User: A loop valine sits amid the site on this target, 3'(2'),5'-bisphosphate nucleotidase CysQ from Alphaproteobacteria. How does the nanobody meet it?

Target: MGMMKDDAALLAFFEELAVAAGLEIMRYYEAGCEVEQKSDDTPVTAADRAAESIILDGFARAGLGTPCVSEEAASSGVIPACDAGGFLLVDPLDGTREFIARRPDFTVNIGLIRDGAPALGVVFAPARNLLYSGRPGVAYEVALVDGKMAERREIRVRSMRTPPAIVASRSHLTDETRAFINRHEGAETVSIGSSLKFCIIARGDADLYPRFGRTMQWDTAAGDAVLRAAGGRALTVEGEPLTYGPKGGGQGLDAFASPHFIAEGASA

Starting nanobody: EVQLVESGGGVVQPGGSLRLSCVASRITVSKVWMAWYRQTPGNQRDWLATIIPSGTTFYADSVKGRFTVSRDNAKNTVYLQMNSLRPEDTALYYCRDSDEGYWGQGTLVTVSS

Here is the predicted structure of the unmutated complex.
């Protein structure tokens, strides 16, 4: 099992798992277009669970003994011990609102944490046929053509424009986030869901992503890894880089809440 | 190298006000994240407030509503306006360039009757 010693090989493995999971999500996405949704609050949960199984089974078959915190398992109370040796953060389907609304910007997120920092990340938007990945020092965009990954293209953040292009959630904005956007006279706002918000900055198409509302580490780790690999950063309001792992004072899921942050590309 | 020089500390009665200044050199305060911290003996430095290039500000709960961070770009200076001061605000106050992690030498604030 030499993959853990070779970040390029490990990243390729995560990319393959994300694609397999994303293609399975698309089966639910397409089938649901013709099926009336009953009063069950869980139709997205079936897609989430199927995608999660593909990813976790893939880790097991590869003999990857790294602890994994995934959204669905964690929600059911299964949270492994995370140590200094590293752990995985997985959101098998990020962007439930987008999935239900038939918008194409939901993603599969796989992130590897080393020493509290996001070292490797994959963000795959199956309905857009776009995959983003990052390992230390290099970030990629990959198109899917007929269900298969095309050649990787290296991506990097851009120098911040004046006024900046600001990425915001397509969903409800908090008052704090809206106020932030409003202080940037003339700024273009880009509305998109899921972890794609990190990736738009990573590829040099936007400059800032303010998040002053609740989010979880499995929603941010993969995108943050891609962004850092592209030369950007995600900072708490104190100005510190985001860190990952269970936080003191939190219980269960709350230990994996992310603080408010601003993600950004390169300074001007 | 970056230099940050705090001033404006002193002795003030409870309920009083002070304005701290942080003059920066070799950085442009309007282009980086600037923050204020304070420290009491034997403790870690506590974050108080941040101002980022857009002018957006953030505050720790312990000082929100009493302290205001601002800057004067022409003077390359960041300010901390402290109102309704309490004895527990007694500390050494530092400004920080959060981008590069530089600290000033600090200015002492003493709140006592």
């Amino acid at each position: 099992m030499g993959m853990m010693k070779d970040d390029a090989a490990l990243l390729a493995f995560f990319e393959e798992l994300a694609v397999a999971a994303g293609l399975e999500i698309m089966r639910y996405y397409e089938a649901g277009c013709e099926v009336e949704q009953k009063s069950d609050d869980t139709p997205v949960t079936a897609a989430d669970r199927a995608a999660e199984s593909i990813i976790l089974d893939g880790f097991a078959r590869a003999g990857l003994g790294t602890p994994c915190v995934s959204e669905e398992a964690a929600s059911s109370g299964v949270i492994p011990a995370c140590d200094a040796g590293g752990f995985l953060l997985v959101d098998p389907l990020d962007g439930t609102r987008e999935f239900i609304a038939r918008r194409p910007d939901f993603t599969v997120n796989i992130g590897l944490i080393r020493d509290g920092a996001p070292a490797l990340g994959v963000v795959f938007a199956p309905a857009r046929n776009l995959l983003y990945s990052g390992r230390p020092g290099v970030a990629y965009e990959v198109a899917l053509v007929d269900g298969k990954m095309a050649e990787r293209r290296e991506i990097r953040v851009r120098s911040m424009r004046t006024p900046p292009a600001i990425v915001a959630s397509r969903s409800h904005l908090t008052d704090e986030t809206r106020a932030f956007i409003n202080r940037h006279e003339g700024a273009e706002t880009v509305s998109i869901g899921s972890s794609l918000k990190f990736c738009i900055i990573a590829r040099g198409d936007a400059d800032l992503y303010p998040r002053f509302g609740r989010t979880m580490q499995w929603d941010t780790a993969a995108g943050d890894a891609v962004l850092r690999a592209a030369g950007g950063r995600a900072l708490t309001v104190e100005g510190e880089p985001l860190t990952y792992g269970p936080k003191g004072g939190g219980q269960g899921l709350d230990a994996f809440a992310s603080p408010h942050f601003i993600a950004e590309g390169a300074s001007a | 190298e970056v230099q940050l020089v705090e001033s404006g500390g002193g002795v003030v009665q409870p309920g009083g006000s002070l304005r701290l200044s942080c003059v920066a050199s070799r950085i442009t305060v309007s282009k980086v994240w600037m923050a204020w911290y304070r420290q009491t003996p034997g403790n870690q430095r506590d974050w108080l407030a941040t101002i980022i290039p857009s002018g957006t500000t953030f505050y720790a709960d312990s000082v929100k509503g009493r302290f205001t961070v601002s800057r004067d770009n022409a003077k390359n200076t960041v300010y901390l306006q402290m109102n309704s001061l309490r004895p527990e605000d007694t500390a050494l106050y530092y400004c920080r360039d959060s981008d590069e992690g530089y600290w000033g030498q600090g200015t002492l604030v003493t709140v006592s009757s």

Reply: All structures and outcomes here are computed, with no experimental check. Numbering is sequential along each chain, without an antibody scheme.

That valine, V237, touches binder W33 in CDR1, framework W47 and F58 in CDR2, while binder T50 hydrogen-bonds to its backbone. CDR2 also covers target F180 and H184. In CDR3, R96 and D99 form salt bridges with target E240 and R233, respectively.

User: Is the predicted effect of binder changes S54T and D99N on affinity positive, negative, or null?

Reply: Strongly positive, making this the working design. T54 keeps serine's contact with target H184, adds a hydrogen bond to it and reaches M160. N99 trades the salt bridge for hydrogen bonds to target R233 and S267, and binder W33 gains one to target E264. Neither change can take sole credit.

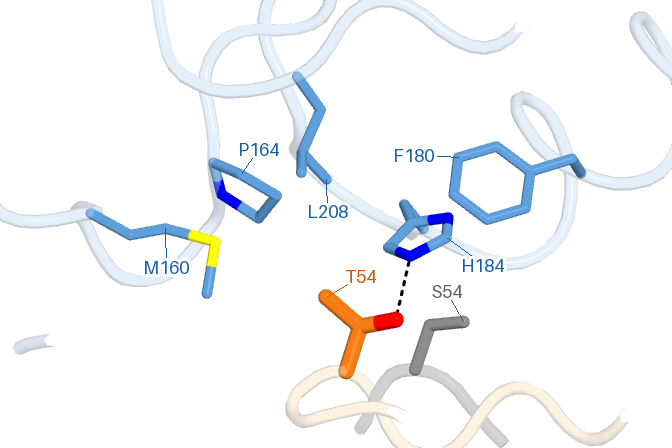
S54T near target M160 and H184, with the old side chain gray, the new orange and target residues blue. Throughout, dashed lines are the polar contacts of just the one model drawn; only those that persist from model to model count as bonds in the text.

User: Up, down, or flat: predicted binding after T54V and N99D?

Reply: Far down. Valine packs against target F180, H184 and L208 but lacks threonine's hydroxyl, and the hydrogen bond to H184 disappears. D99 restores the salt bridge with target R233 but loses S267.

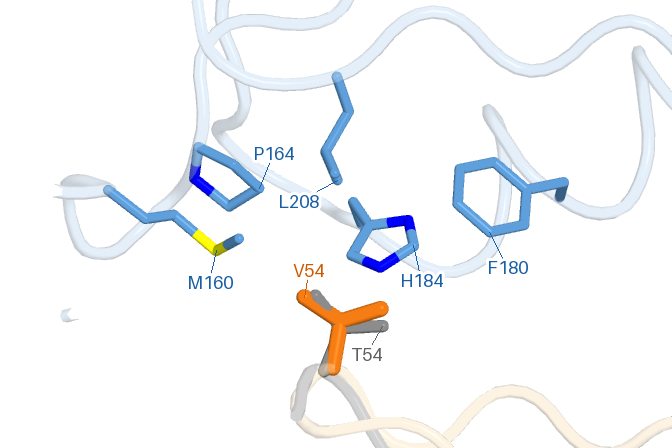
T54V beside target F180, H184 and L208.

User: For P53V with F58R, which way does modelled binding move?

Reply: Sharply downward, with no reliable pose. P53 only grazes target M160, whereas F58 lies against target F212, V237 and I262. A charge probably suits that greasy patch poorly, and removing proline may loosen CDR2.

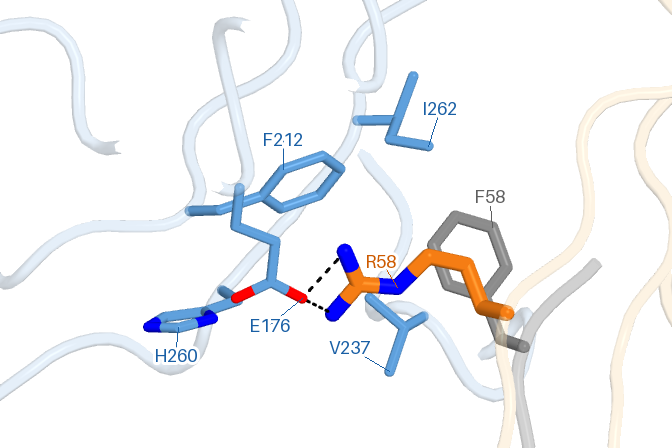
F58R near target F212, V237 and I262.

User: What effect are K31R and T56V expected to have on affinity?

Reply: Positive, and both join the working design. V56 keeps target F180 and adds R183, perhaps because a methyl suits that helix surface better than a hydroxyl. In CDR1, K31 rests on target A268, while R31 only brushes it and S267. Binder S98 also loses its packing against target G239.

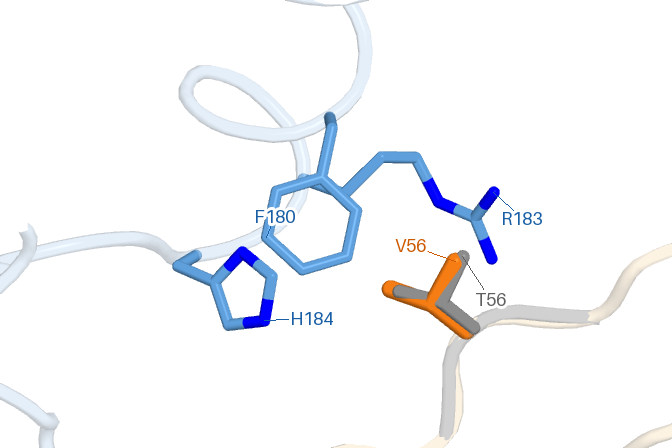
T56V beside target F180, R183 and H184.

User: Is predicted binding up, down, or flat after T54L and N99Q?

Reply: Far down. Leucine touches target M160, P164 and H184 without threonine's hydrogen bond, and the longer glutamine loses the bond to target R233. Binder S98 gains a bond to target E238's backbone, but W33 loses its bond to target E264, and F58 loses a contact it now makes with target F180.

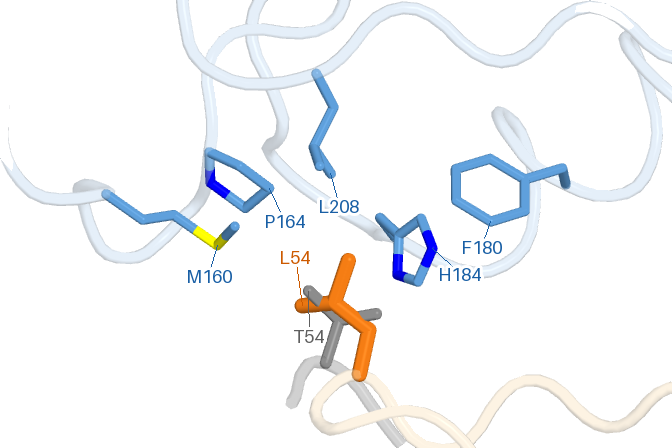
T54L among target M160, P164 and H184.

User: Which direction does computed binding take with F58Y and N99D?

Reply: Steeply downward, and the candidate cannot be placed with confidence. Tyrosine's hydroxyl may be hard to bury where F58 sits, but N99D also alters the partner of target R233, so the cause is unresolved.

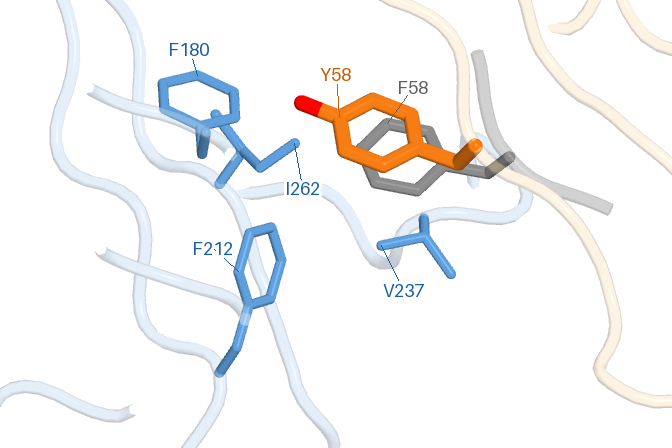
F58Y among target F180, F212, V237 and I262.

User: Is the predicted effect of R31K and T57N positive, negative, or null?

Reply: Essentially null, so the working design stays. Before and after, position 31 skims target A268 and position 57, in CDR2, skims target R183. Such light contacts probably contribute little.

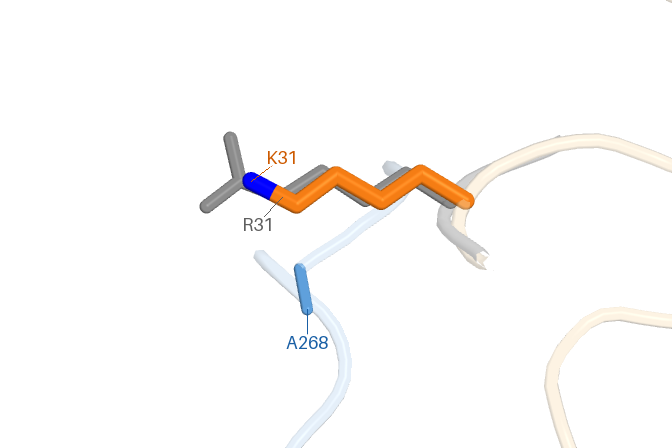
R31K beside target A268.

User: Up, down, or flat: modelled binding after T50P and F58W?

Reply: Far down, with no trustworthy pose. Proline lacks the hydroxyl that T50 offers target V237's backbone and may distort the binder, while tryptophan may overfill phenylalanine's space.

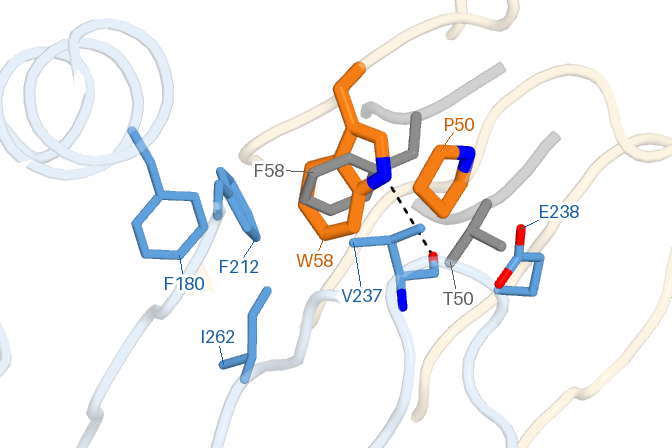
F58W and T50P near target F212, V237 and I262.

User: For V56L with F58L, which way does predicted binding go?

Reply: Downward. L56 adds target H184 to valine's contacts, but L58 keeps only target V237, giving up F180, F212 and I262. Leucine seems too small to span the patch that the ring covers.

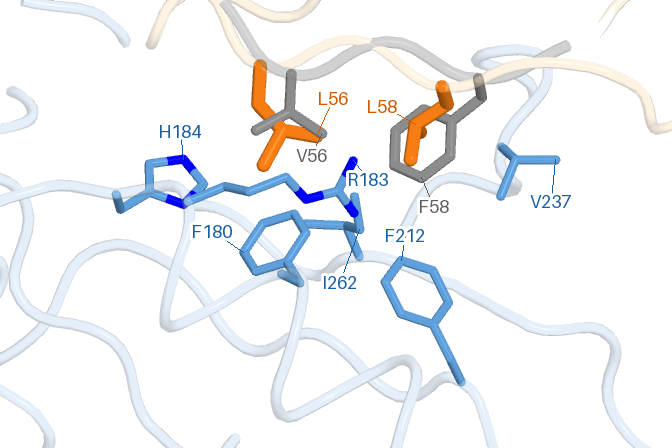
F58L and V56L near target F180, H184 and V237.

User: What is the computed effect of R31H and S98N on affinity?

Reply: Strongly negative. H31 brushes target S267 and A268 just as arginine does. In CDR3, N98 replaces serine's faint contacts with target R233 and G239 by a hydrogen bond to E238's backbone. These contacts do not explain the loss.

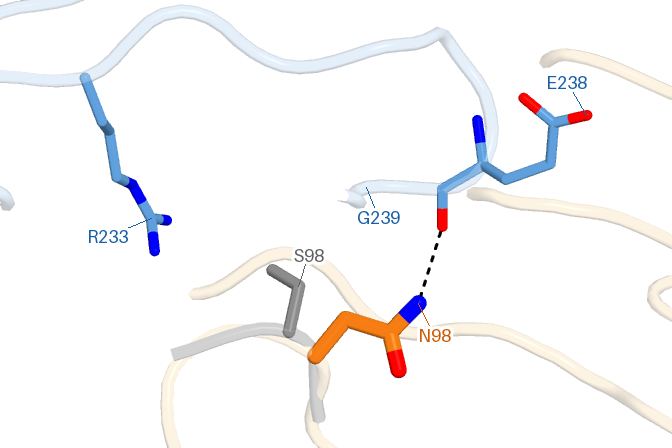
S98N beside target R233, E238 and G239.

User: Is expected binding up, down, or flat with T50I and G55V?

Reply: Far down, and the pose is uncertain. Isoleucine's side chain cannot reproduce T50's hydrogen bond to target V237. G55 hardly meets target R183, but glycine may allow a CDR2 turn that valine strains.

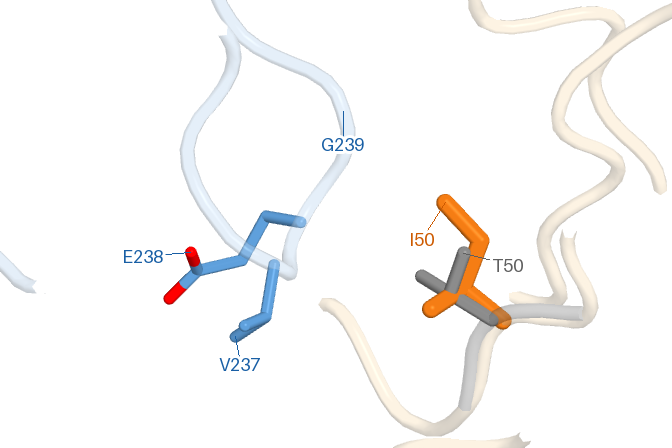
T50I laid onto the earlier design's pose, near target V237, E238 and G239.

User: In which direction do V56H and N99D move predicted binding?

Reply: Sharply downward. H56 keeps target F180 but loses R183, binder F58 loses F180, and D99 swaps the hydrogen bond to target R233 for a salt bridge. Each return to aspartate so far fares badly, though always alongside another change.

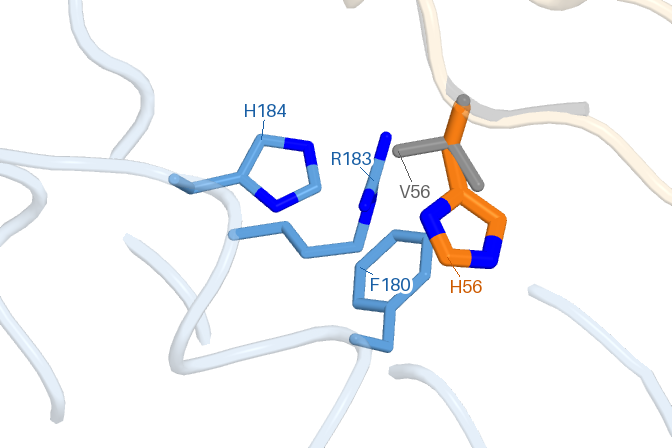
V56H beside target F180, R183 and H184.

User: Is the modelled effect of W33M and F58W positive, negative, or null?

Reply: Strongly negative, with no dependable pose. W33 spreads across target L235, V237, G239 and I262 and hydrogen-bonds to E264. Methionine offers neither the broad ring nor its NH, though extra bulk at 58 may share the blame.

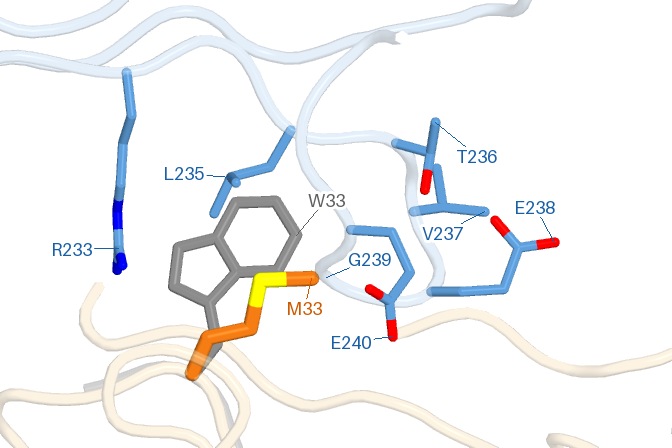
W33M laid onto the earlier design's pose, near target L235, V237 and G239.

User: Up, down, or flat: predicted binding after T50E and R96K?

Reply: Far down, without a settled placement. Glutamate would bring a longer, charged group to where T50 meets target V237's backbone, near acidic E238. Lysine keeps R96's charge but may not match its geometry against target E240.

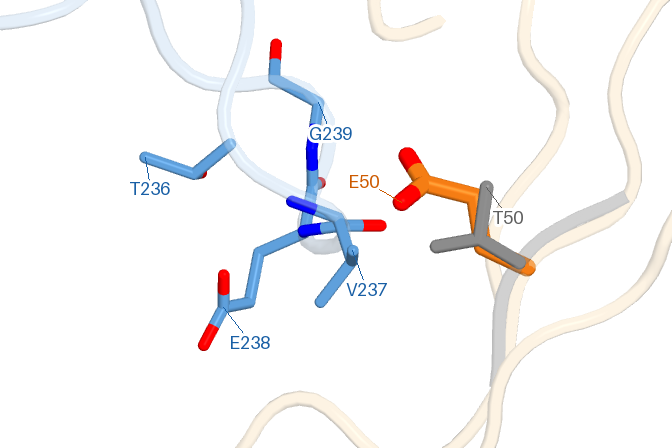
T50E laid onto the earlier design's pose, near target V237 and E238.

User: For V56Q with R96Y, which way does computed binding shift?

Reply: Downward, and the nanobody sits differently. Q56 hydrogen-bonds to target E16 instead of covering F180 and R183. Y96 bonds to target M3's backbone and rests on K5, abandoning the salt bridge to E240. The old contacts may help hold the binder at its site.

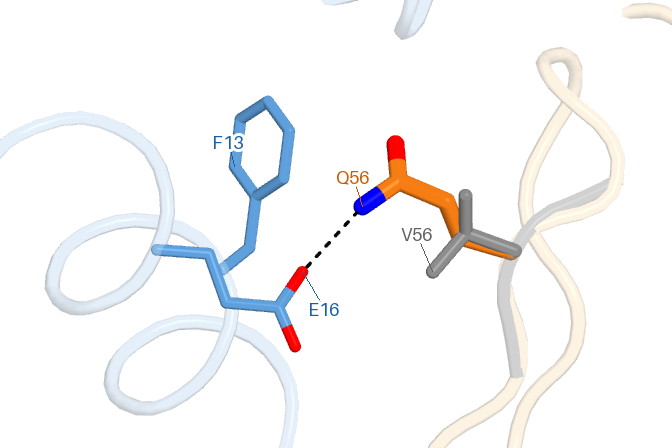
V56Q near target F13 and E16, with the old binder laid onto the new pose.

User: What effect on affinity is predicted for V56L and F58T?

Reply: Strongly negative, with no convincing pose. The earlier V56L candidate, with leucine at 58, suffers less. Small, polar threonine therefore seems an even poorer cover for target F180, F212, V237 and I262.

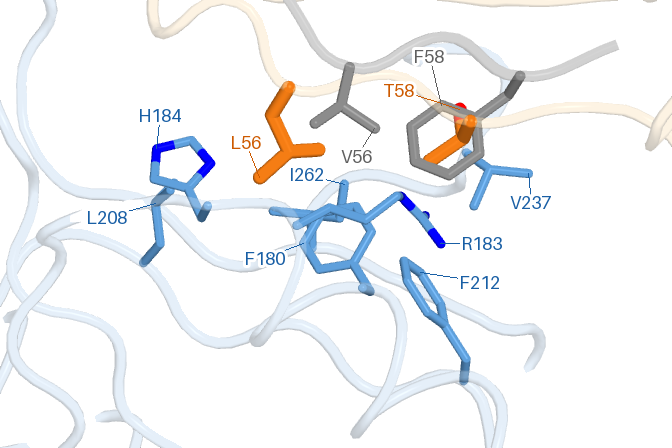
F58T and V56L near target F180, F212, V237 and I262.

User: Is modelled binding up, down, or flat after R31Y and G55W?

Reply: About flat, so neither is kept. Y31 packs against target A268, which arginine only grazes, while W55 gives up glycine's slight touch on target R183 and finds no lasting partner. Binder N99 loses its bond to target R233, suggesting that bond is dispensable or offset here.

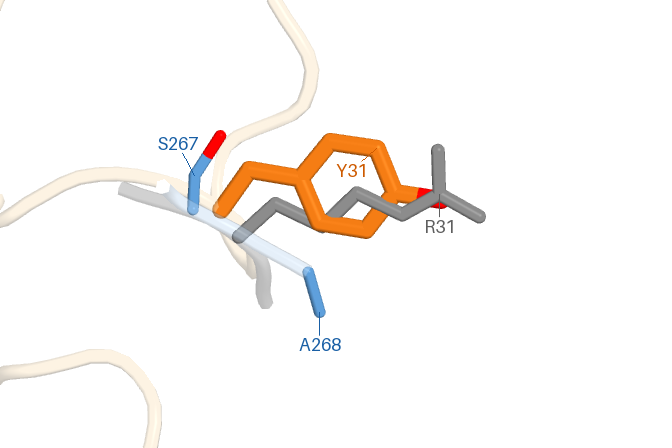
R31Y beside target S267 and A268.

User: Which design comes out best overall?

Reply: The working design with K31R, S54T, T56V and D99N, which has a confidently modelled interface and is predicted to bind far better than the start.

Its sequence: EVQLVESGGGVVQPGGSLRLSCVASRITVSRVWMAWYRQTPGNQRDWLATIIPTGVTFYADSVKGRFTVSRDNAKNTVYLQMNSLRPEDTALYYCRDSNEGYWGQGTLVTVSS

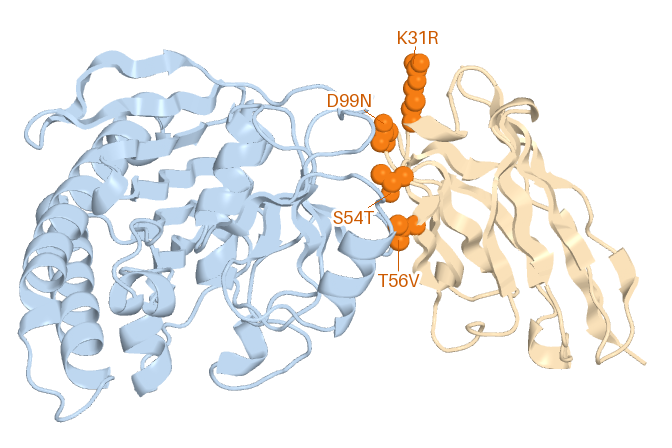
The whole final complex, with the target pale blue, the binder pale orange and side chains that differ from the start as orange spheres.

User: What does this target want from a binder?

Reply: The predictions favor aromatic packing around target V237: binder W33, which also bonds to target E264, W47, and phenylalanine at 58. They favor small threonines at 50 and 54, hydrogen-bonding to target V237's backbone and to H184. Nonpolar I52 and V56 cover target F180, R96 pairs with target E240, and neutral asparagine at 99 appears preferable beside target R233. Position 31 seems tolerant, while W47 and I52 are untested.

They argue against replacing F58, removing the hydroxyl at 50 or 54, or choosing aspartate at 99 merely for a salt bridge. Because the changes come in pairs, these preferences for individual positions remain inferences.